Interviewer: What surface does this nanobody cover?

Designer: A patch of strands and neighbouring loops on a Clustered mitochondria protein N-terminal domain-containing protein from flowering plants. All structures and binding outcomes here are computed, not measured.

Interviewer: The target sequence is: MAPKSGKGKTNKAKAEKKKKEEKAVAPSLVDIIVVTPFDSQVVLKGISTDKILDVRKLLAVKVETCHFTNYSLSHEVKGQRLNDRVEVVTLKPCLLRMVEGR

The starting nanobody is: QVQLVESGGGLVQAGGSLRLSCAASGFSIYTSIMYWYRQAPGKEREWVAAIIANLGYIEYADSVKGRFTISRDNAKNTVYLQMNSLKPEDTAVYYCYVRKGRPYWGQGTQVTVSA

Predicted starting complex, target first:
């Protein structure tokens, strides 16, 4: 028994599929400014999908910051400590402070 | 000792312009992150703009982008906020801010935008 290839496209199958497709957004470059415990600033070149964990990885390889191993990151403007899963694009401005210790 | 003194506030009609100044002493603004904040009556203090002169870094809050311009004069150790196309919702006390070991705030300057 052959399936019917009727003209009535079954839009119903997706009439409920809601039309709002979410487009994939290509990553873009992001400048991430980190203030060290000595009140100096380091510029990290990140991408829009980076998280705080990625910021830690970038800091670990820069000569200015690689020796800091026991610190947290806080949002400079809001003063909030940032866990590693926070996406950097949600931070406005993207200015972070290294706070020694936990 | 670190000191910040704002000036340039006042009363202006909507659509007008004002230029705020923040004279800094006790440190160099060139290598510091200098901020403008504002606080409207009954609201929390909110960030407006930031500048790091030696890095060429400037950023604005979305609500003022395109209307406000932060700048500095390193010789006068002074930061400016040029405010154009002012709206009643820009009415607030505007503060200059820097962190040098601990937070430092200026006394603030009142900006009032009448409809």
């Amino acid at each position: 028994m052959a399936p019917k290839s009727g003209k009535g496209k079954t839009n119903k199958a997706k009439a409920e599929k809601k039309k709002k497709e979410e487009k994939a957004v290509a990553p873009s470059l992001v400048d991430i400014i980190v203030v060290t415990p000595f009140d100096s600033q380091v510029v990290l070149k990140g991408i829009s999908t980076d998280k705080i964990l990625d910021v830690r990885k970038l800091l670990a390889v820069k000569v200015e910051t690689c020796h800091f191993t026991n610190y947290s990151l806080s949002h400079e403007v809001k003063g909030q400590r940032l866990n590693d899963r926070v996406e950097v694009v949600t931070l406005k401005p993207c200015l972070l402070r290294m706070v020694e210790g936990r | 000792q670190v000191q910040l003194v704002e000036s340039g506030g006042g009363l202006v009609q909507a659509g007008g312009s004002l230029r705020l100044s923040c004279a800094a002493s006790g440190f160099s603004i060139y290598t510091s992150i200098m901020y403008w904040y504002r606080q409207a009556p009954g609201k929390e203090r909110e960030w407006v703009a930031a500048i790091i002169a030696n890095l060429g870094y400037i950023e604005y809050a979305d609500s003022v982008k395109g209307r406000f311009t932060i700048s500095r004069d390193n010789a006068k150790n002074t930061v400016y906020l040029q405010m154009n196309s002012l709206k009643p919702e820009d009415t607030a006390v505007y503060y200059c801010y820097v962190r040098k070991g601990r937070p430092y705030w200026g006394q603030g300057t009142q900006v009032t935008v009448s409809a």

Numbering runs sequentially along each chain, with no antibody scheme. What does the substitution I33V in CDR1 do?

Designer: Predicted binding is about unchanged, so the starting design remains the current lead. The binder's isoleucine rests against target Q41 and L95. Valine, one carbon shorter, keeps only Q41, and two contacts elsewhere slip without evident cost.

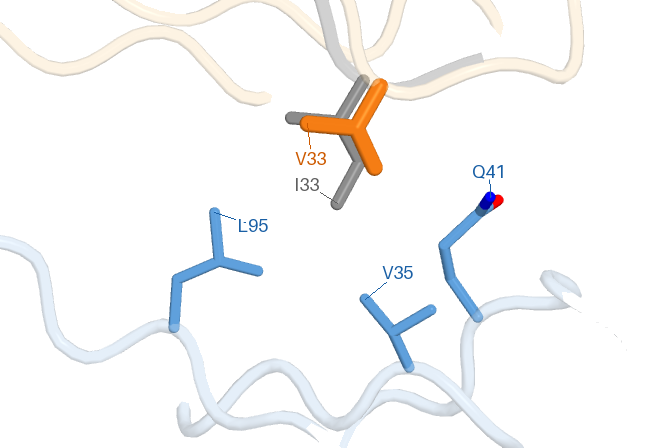
Binder I33V beside target V35, Q41 and L95, with the old side chain gray, the new one orange and target residues blue. In every panel, a dashed line is a polar contact in that particular model; the text follows the consensus of the predictions, so the two can differ.

Interviewer: How about Y57M in CDR2 with R99Q in CDR3?

Designer: Again, no real predicted change. Methionine keeps target I33 but trades L95 for D31. Glutamine still lies against target R97, without arginine's like charge, while the salt bridge from binder D62 to target K92 disappears. These effects may offset each other.

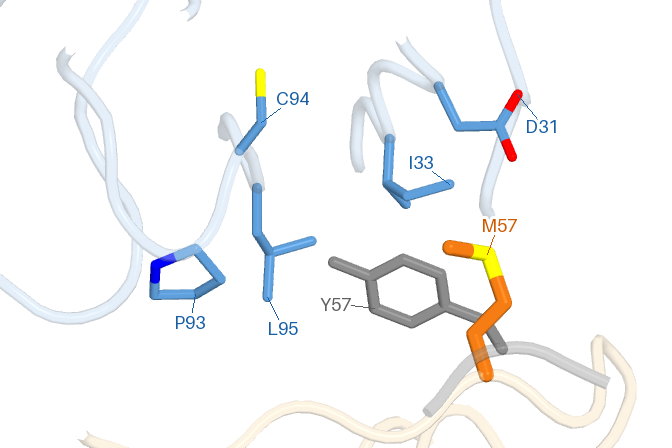
Y57M with target D31, I33, P93 and L95.

Interviewer: And E59Q in CDR2?

Designer: The prediction stays level. Both side chains lean on target P93, which suggests this contact does not need the charge.

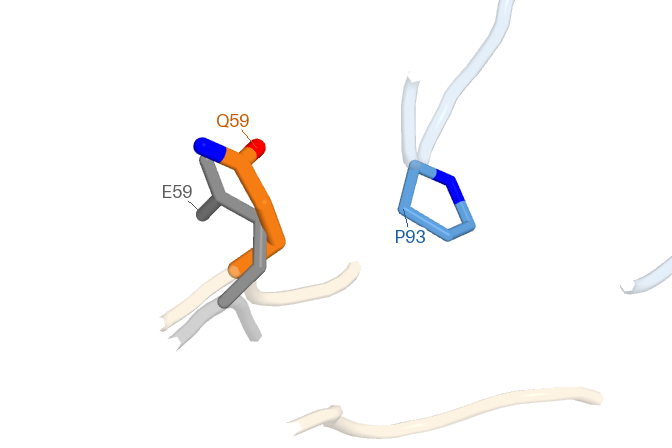
E59Q with target P93.

Interviewer: What about I33S in CDR1 with L55N and Y57L in CDR2?

Designer: A large predicted loss, with no reliable docking arrangement. The original residues cover target Q41, V43, I33 and L95. Smaller or more polar replacements plausibly leave this mostly hydrophobic patch poorly covered, though no single substitution can be blamed.

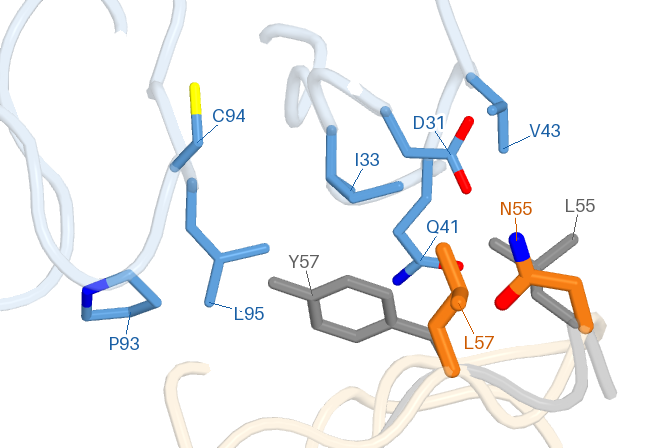
Y57L and L55N, laid onto the earlier design's pose, near target I33, Q41, V43 and L95.

Interviewer: What happens with Y35K in CDR1?

Designer: It brings a large predicted loss, and the nanobody has no dependable placement. Tyrosine hydrogen-bonds to target E76 and touches L95. Lysine might seem a natural partner for glutamate, but its charge may sit badly beside the leucine.

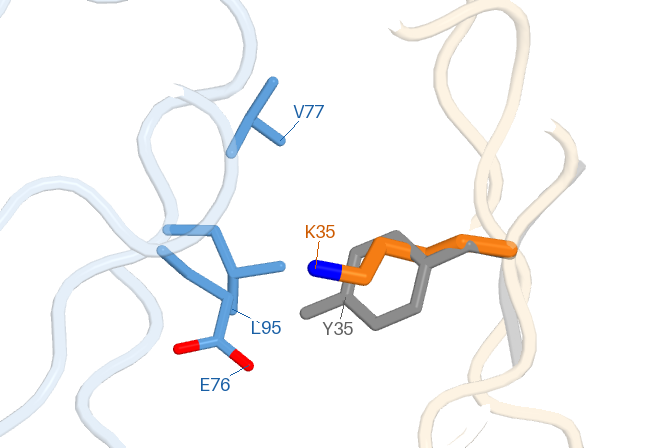
Y35K with target E76, V77 and L95.

Interviewer: And R99K in CDR3?

Designer: Predicted binding holds steady. Lysine, like arginine, lies against target R97 and puts a positive charge near it, so the chemistry hardly changes.

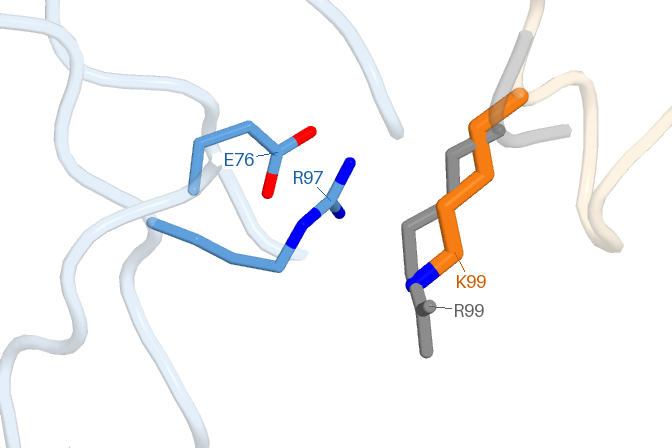
R99K with target E76 and R97.

Interviewer: Suppose CDR3 takes R99I and G101N together?

Designer: That is a predicted loss. Isoleucine keeps contact with target R97 and removes the like charge, but asparagine only grazes target D39, where glycine makes a backbone hydrogen bond. The missing bond may matter, though the substitutions are not separated.

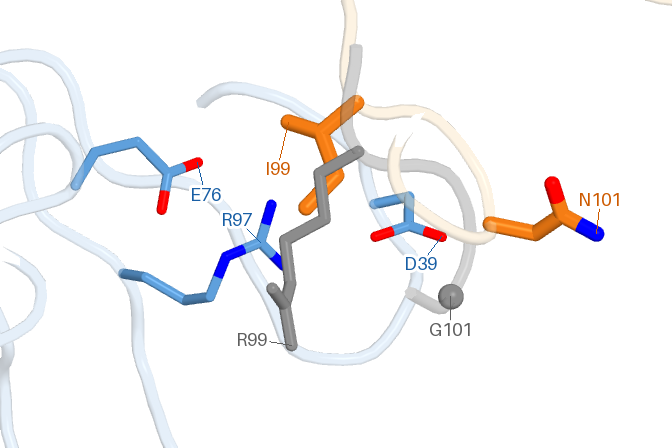
R99I and G101N with target D39, E76 and R97.

Interviewer: What if Y35K is paired with N54Y in CDR2?

Designer: The pair gives a predicted loss, milder than Y35K alone. Lysine merely brushes target E76 and V77, and binder Y57 loses target L95. Y54 hydrogen-bonds to target Q41, which asparagine hardly reaches, and that may partly compensate.

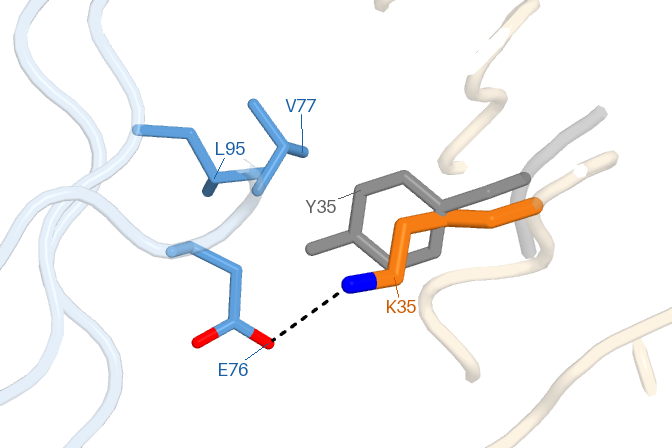
Y35K with target E76, V77 and L95.

Interviewer: How does Y57K in CDR2 fare?

Designer: The predicted loss is large, and the binding position becomes uncertain. Tyrosine lies across target I33 and L95, and these hydrocarbon side chains probably make poor company for a charged amine.

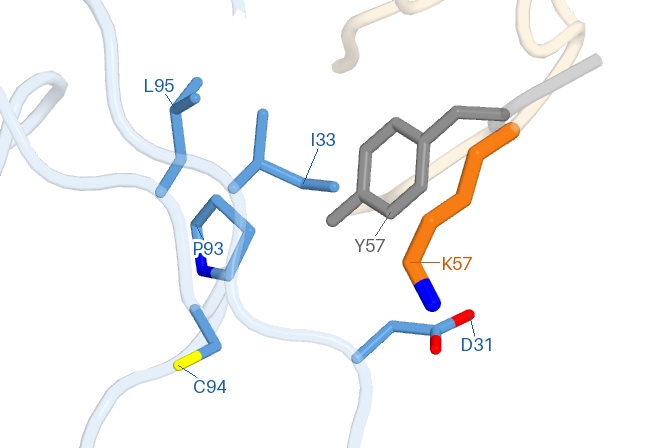
Y57K with target I33, P93 and L95.

Interviewer: What about L55W and E59R in CDR2, plus R99K?

Designer: A large predicted loss, without a trustworthy pose. R99K is neutral alone, so suspicion falls on the others. Tryptophan may crowd target V43, where leucine fits, and arginine reverses the charge beside target P93, near the positive K92.

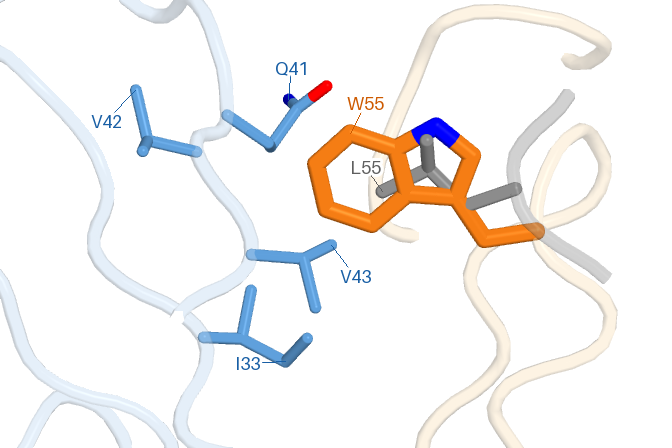
L55W with target I33, Q41 and V43.

Interviewer: And Y35Q in CDR1 with Y57R in CDR2?

Designer: This design also suffers a large predicted loss, and its placement is unresolved. Both tyrosines touch target L95, so two polar replacements probably strip away its cover, though their shares are unknown.

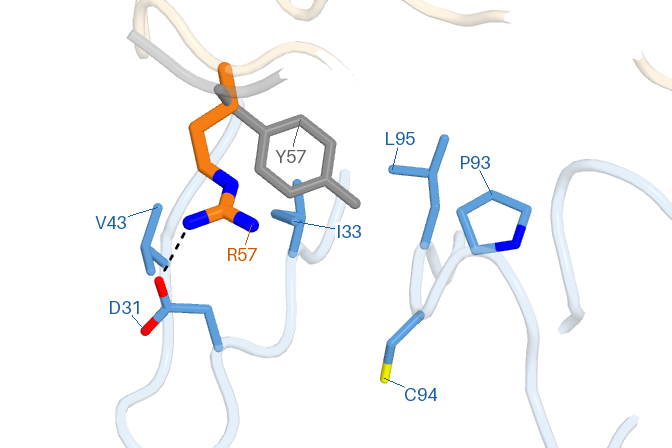
Y57R with target I33, V43, P93 and L95.

Interviewer: What comes of I33Y in CDR1 with R99E in CDR3?

Designer: A large predicted loss, with no credible complex to inspect. Glutamate could attract target R97, but it might also repel target E76. Tyrosine may be too bulky for isoleucine's place against target Q41 and L95. Either could be responsible.

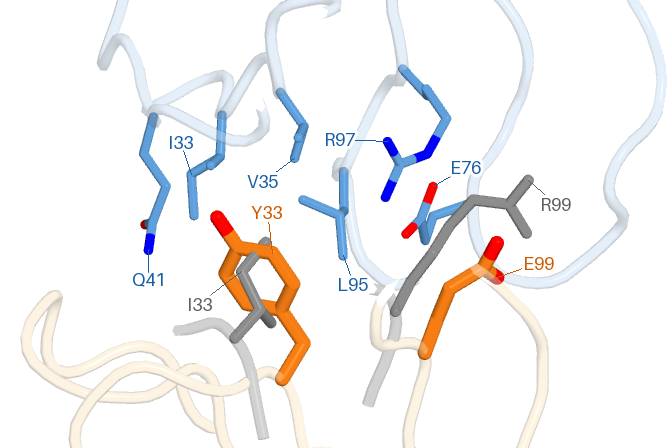
I33Y and R99E with target Q41, E76, L95 and R97.

Interviewer: How about T31Y in CDR1 with G101L in CDR3?

Designer: That is a predicted gain, and it becomes the current lead. Position 31 keeps its backbone hydrogen bond to target Q41. Leucine packs against target D39 in place of glycine's hydrogen bond, and binder E59 picks up contact with target K92. Extra packing may help, but neither substitution is isolated.

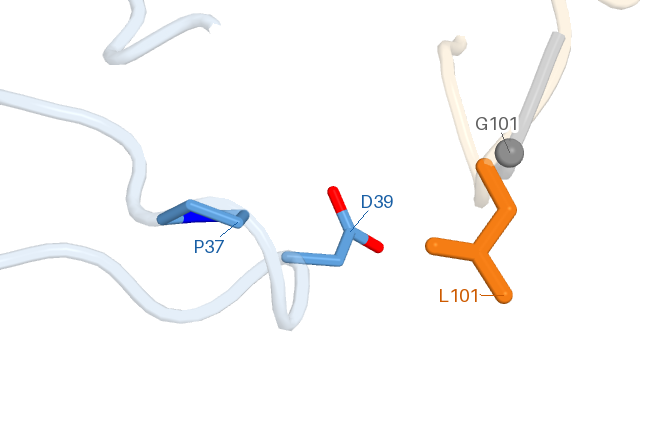
G101L with target P37 and D39.

Interviewer: From there, what does Y57W in CDR2 do?

Designer: It gives a predicted gain and is carried forward. Tryptophan keeps target I33 and L95 and adds P93, so its broader ring seems to suit this hydrophobic patch. Elsewhere, binder E59 loses contact with target K92, and binder K65 no longer holds a like charge near it.

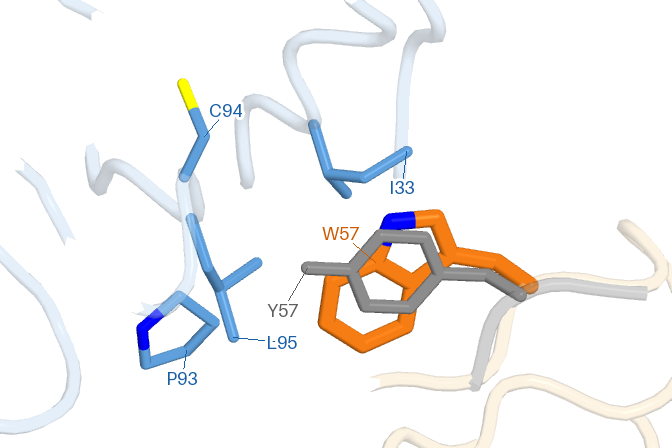
Y57W with target I33, P93 and L95.

Interviewer: What about Y31T and Y35W in CDR1, with W57I in CDR2?

Designer: Together they produce a predicted loss. Threonine keeps the backbone bond to target Q41. W35 reaches target E76, V77, P93 and L95, whereas Y35 in the current lead packs only against L95. But I57 retains just target I33, and giving up the ring there may outweigh the additions.

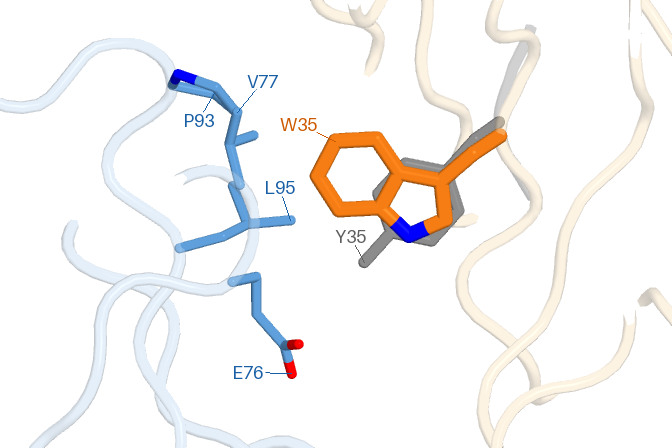
Y35W with target E76, V77, P93 and L95.

Interviewer: And I33V and Y35L in CDR1, with L101G in CDR3?

Designer: A predicted gain, making this the current lead. Valine holds both target Q41 and L95, L35 only skims target V77 and L95, and glycine restores the backbone bond to target D39. Binder Y37 gains a hydrogen bond to the backbone of target V77, and binder R99 forms a salt bridge with target E76. Smaller side chains may allow closer seating, but the credit belongs to the combination.

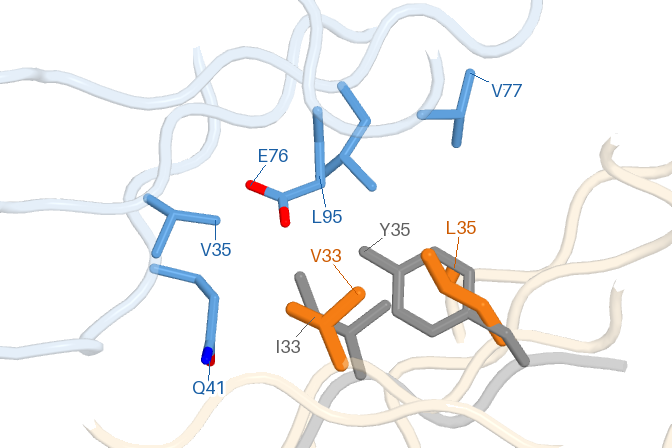
I33V and Y35L with target Q41, E76, V77 and L95.

Interviewer: What does I52Y in CDR2 do?

Designer: The result is a predicted loss. Tyrosine still touches target Q41, but binder Y31 and V33 lose their hold on it, and Y37 loses its bond to target V77. New contacts with target E76, C94 and L95 evidently do not compensate. The larger ring probably shifts the binder.

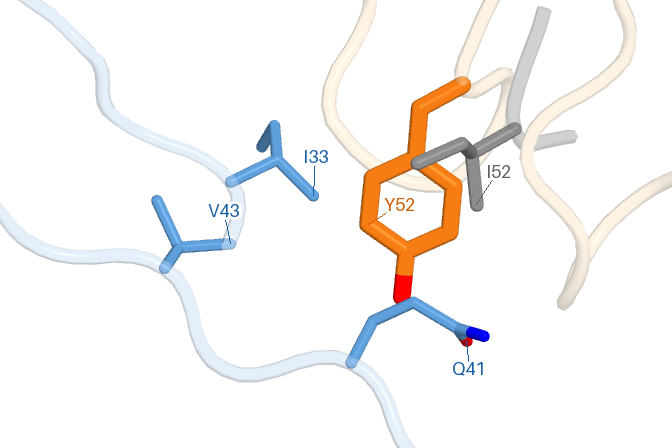
I52Y with target I33, Q41 and V43.

Interviewer: And Y31T and L35Y in CDR1, with K100R in CDR3?

Designer: No appreciable predicted change, so the current lead stays. T31 keeps the backbone bond to target Q41, and position 100 barely reaches target D39 either way. Y35 hydrogen-bonds to target E76 and packs against V77 and L95, while binder R99 gains a salt bridge to D39. Against that, binder Y37 loses its hydrogen bond, and W47 and D62 lose target K92. It looks like an even trade.

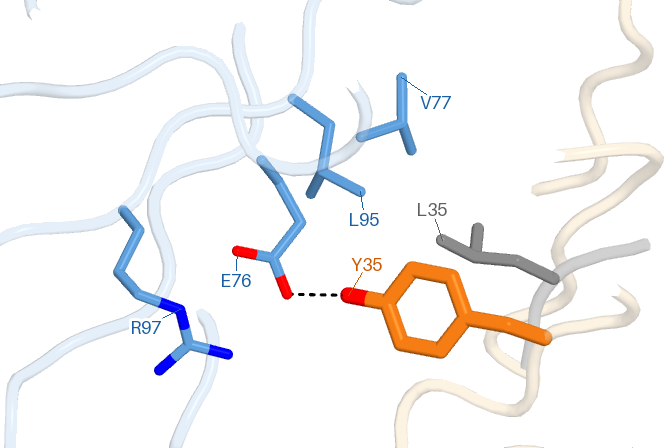
L35Y with target E76, V77, L95 and R97.

Interviewer: Which design comes out best overall?

Designer: The one carrying T31Y, I33V, Y35L and Y57W, with glycine back at 101. It shows a large predicted gain over the start, and its interface is modelled with confidence.

Its sequence is: QVQLVESGGGLVQAGGSLRLSCAASGFSIYYSVMLWYRQAPGKEREWVAAIIANLGWIEYADSVKGRFTISRDNAKNTVYLQMNSLKPEDTAVYYCYVRKGRPYWGQGTQVTVSA

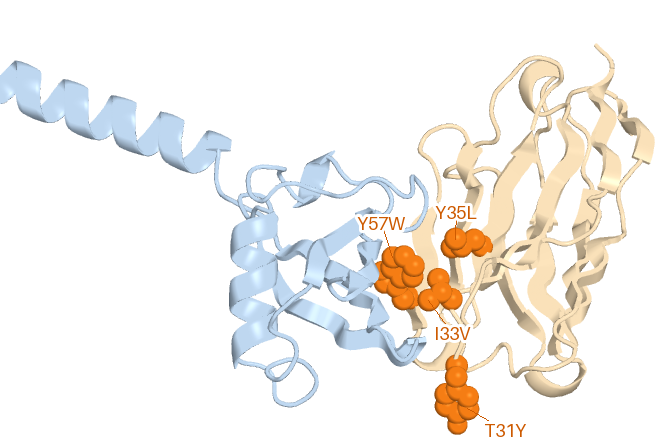
The final complex, with the target pale blue, the binder pale orange and side chains that differ from the start as orange spheres.

Interviewer: So what does this target want from a binder?

Designer: The predictions favor hydrophobic cover with polar anchors around it. Tryptophan at binder 57 spans target I33, P93 and L95, the clearest single improvement. Compact aliphatic residues at binder 33, 52 and 55 fit against target L95, Q41 and V43. Position 35 accepts leucine or tyrosine, depending on its neighbours.

The best design also has backbone hydrogen bonds from binder 31 to target Q41 and from G101 to target D39. Framework Y37 and W47 hold the target loops at V77, K92 and P93, while binder D62 pairs with target K92 and binder R99 with target E76.

The predictions disfavor lysine at binder 35 or 57 and tyrosine at 52. Bulky rings at 33 or 55, charge reversals at 59 or 99, and several polar replacements over the hydrophobic patch also look risky, though that evidence comes only from combined substitutions.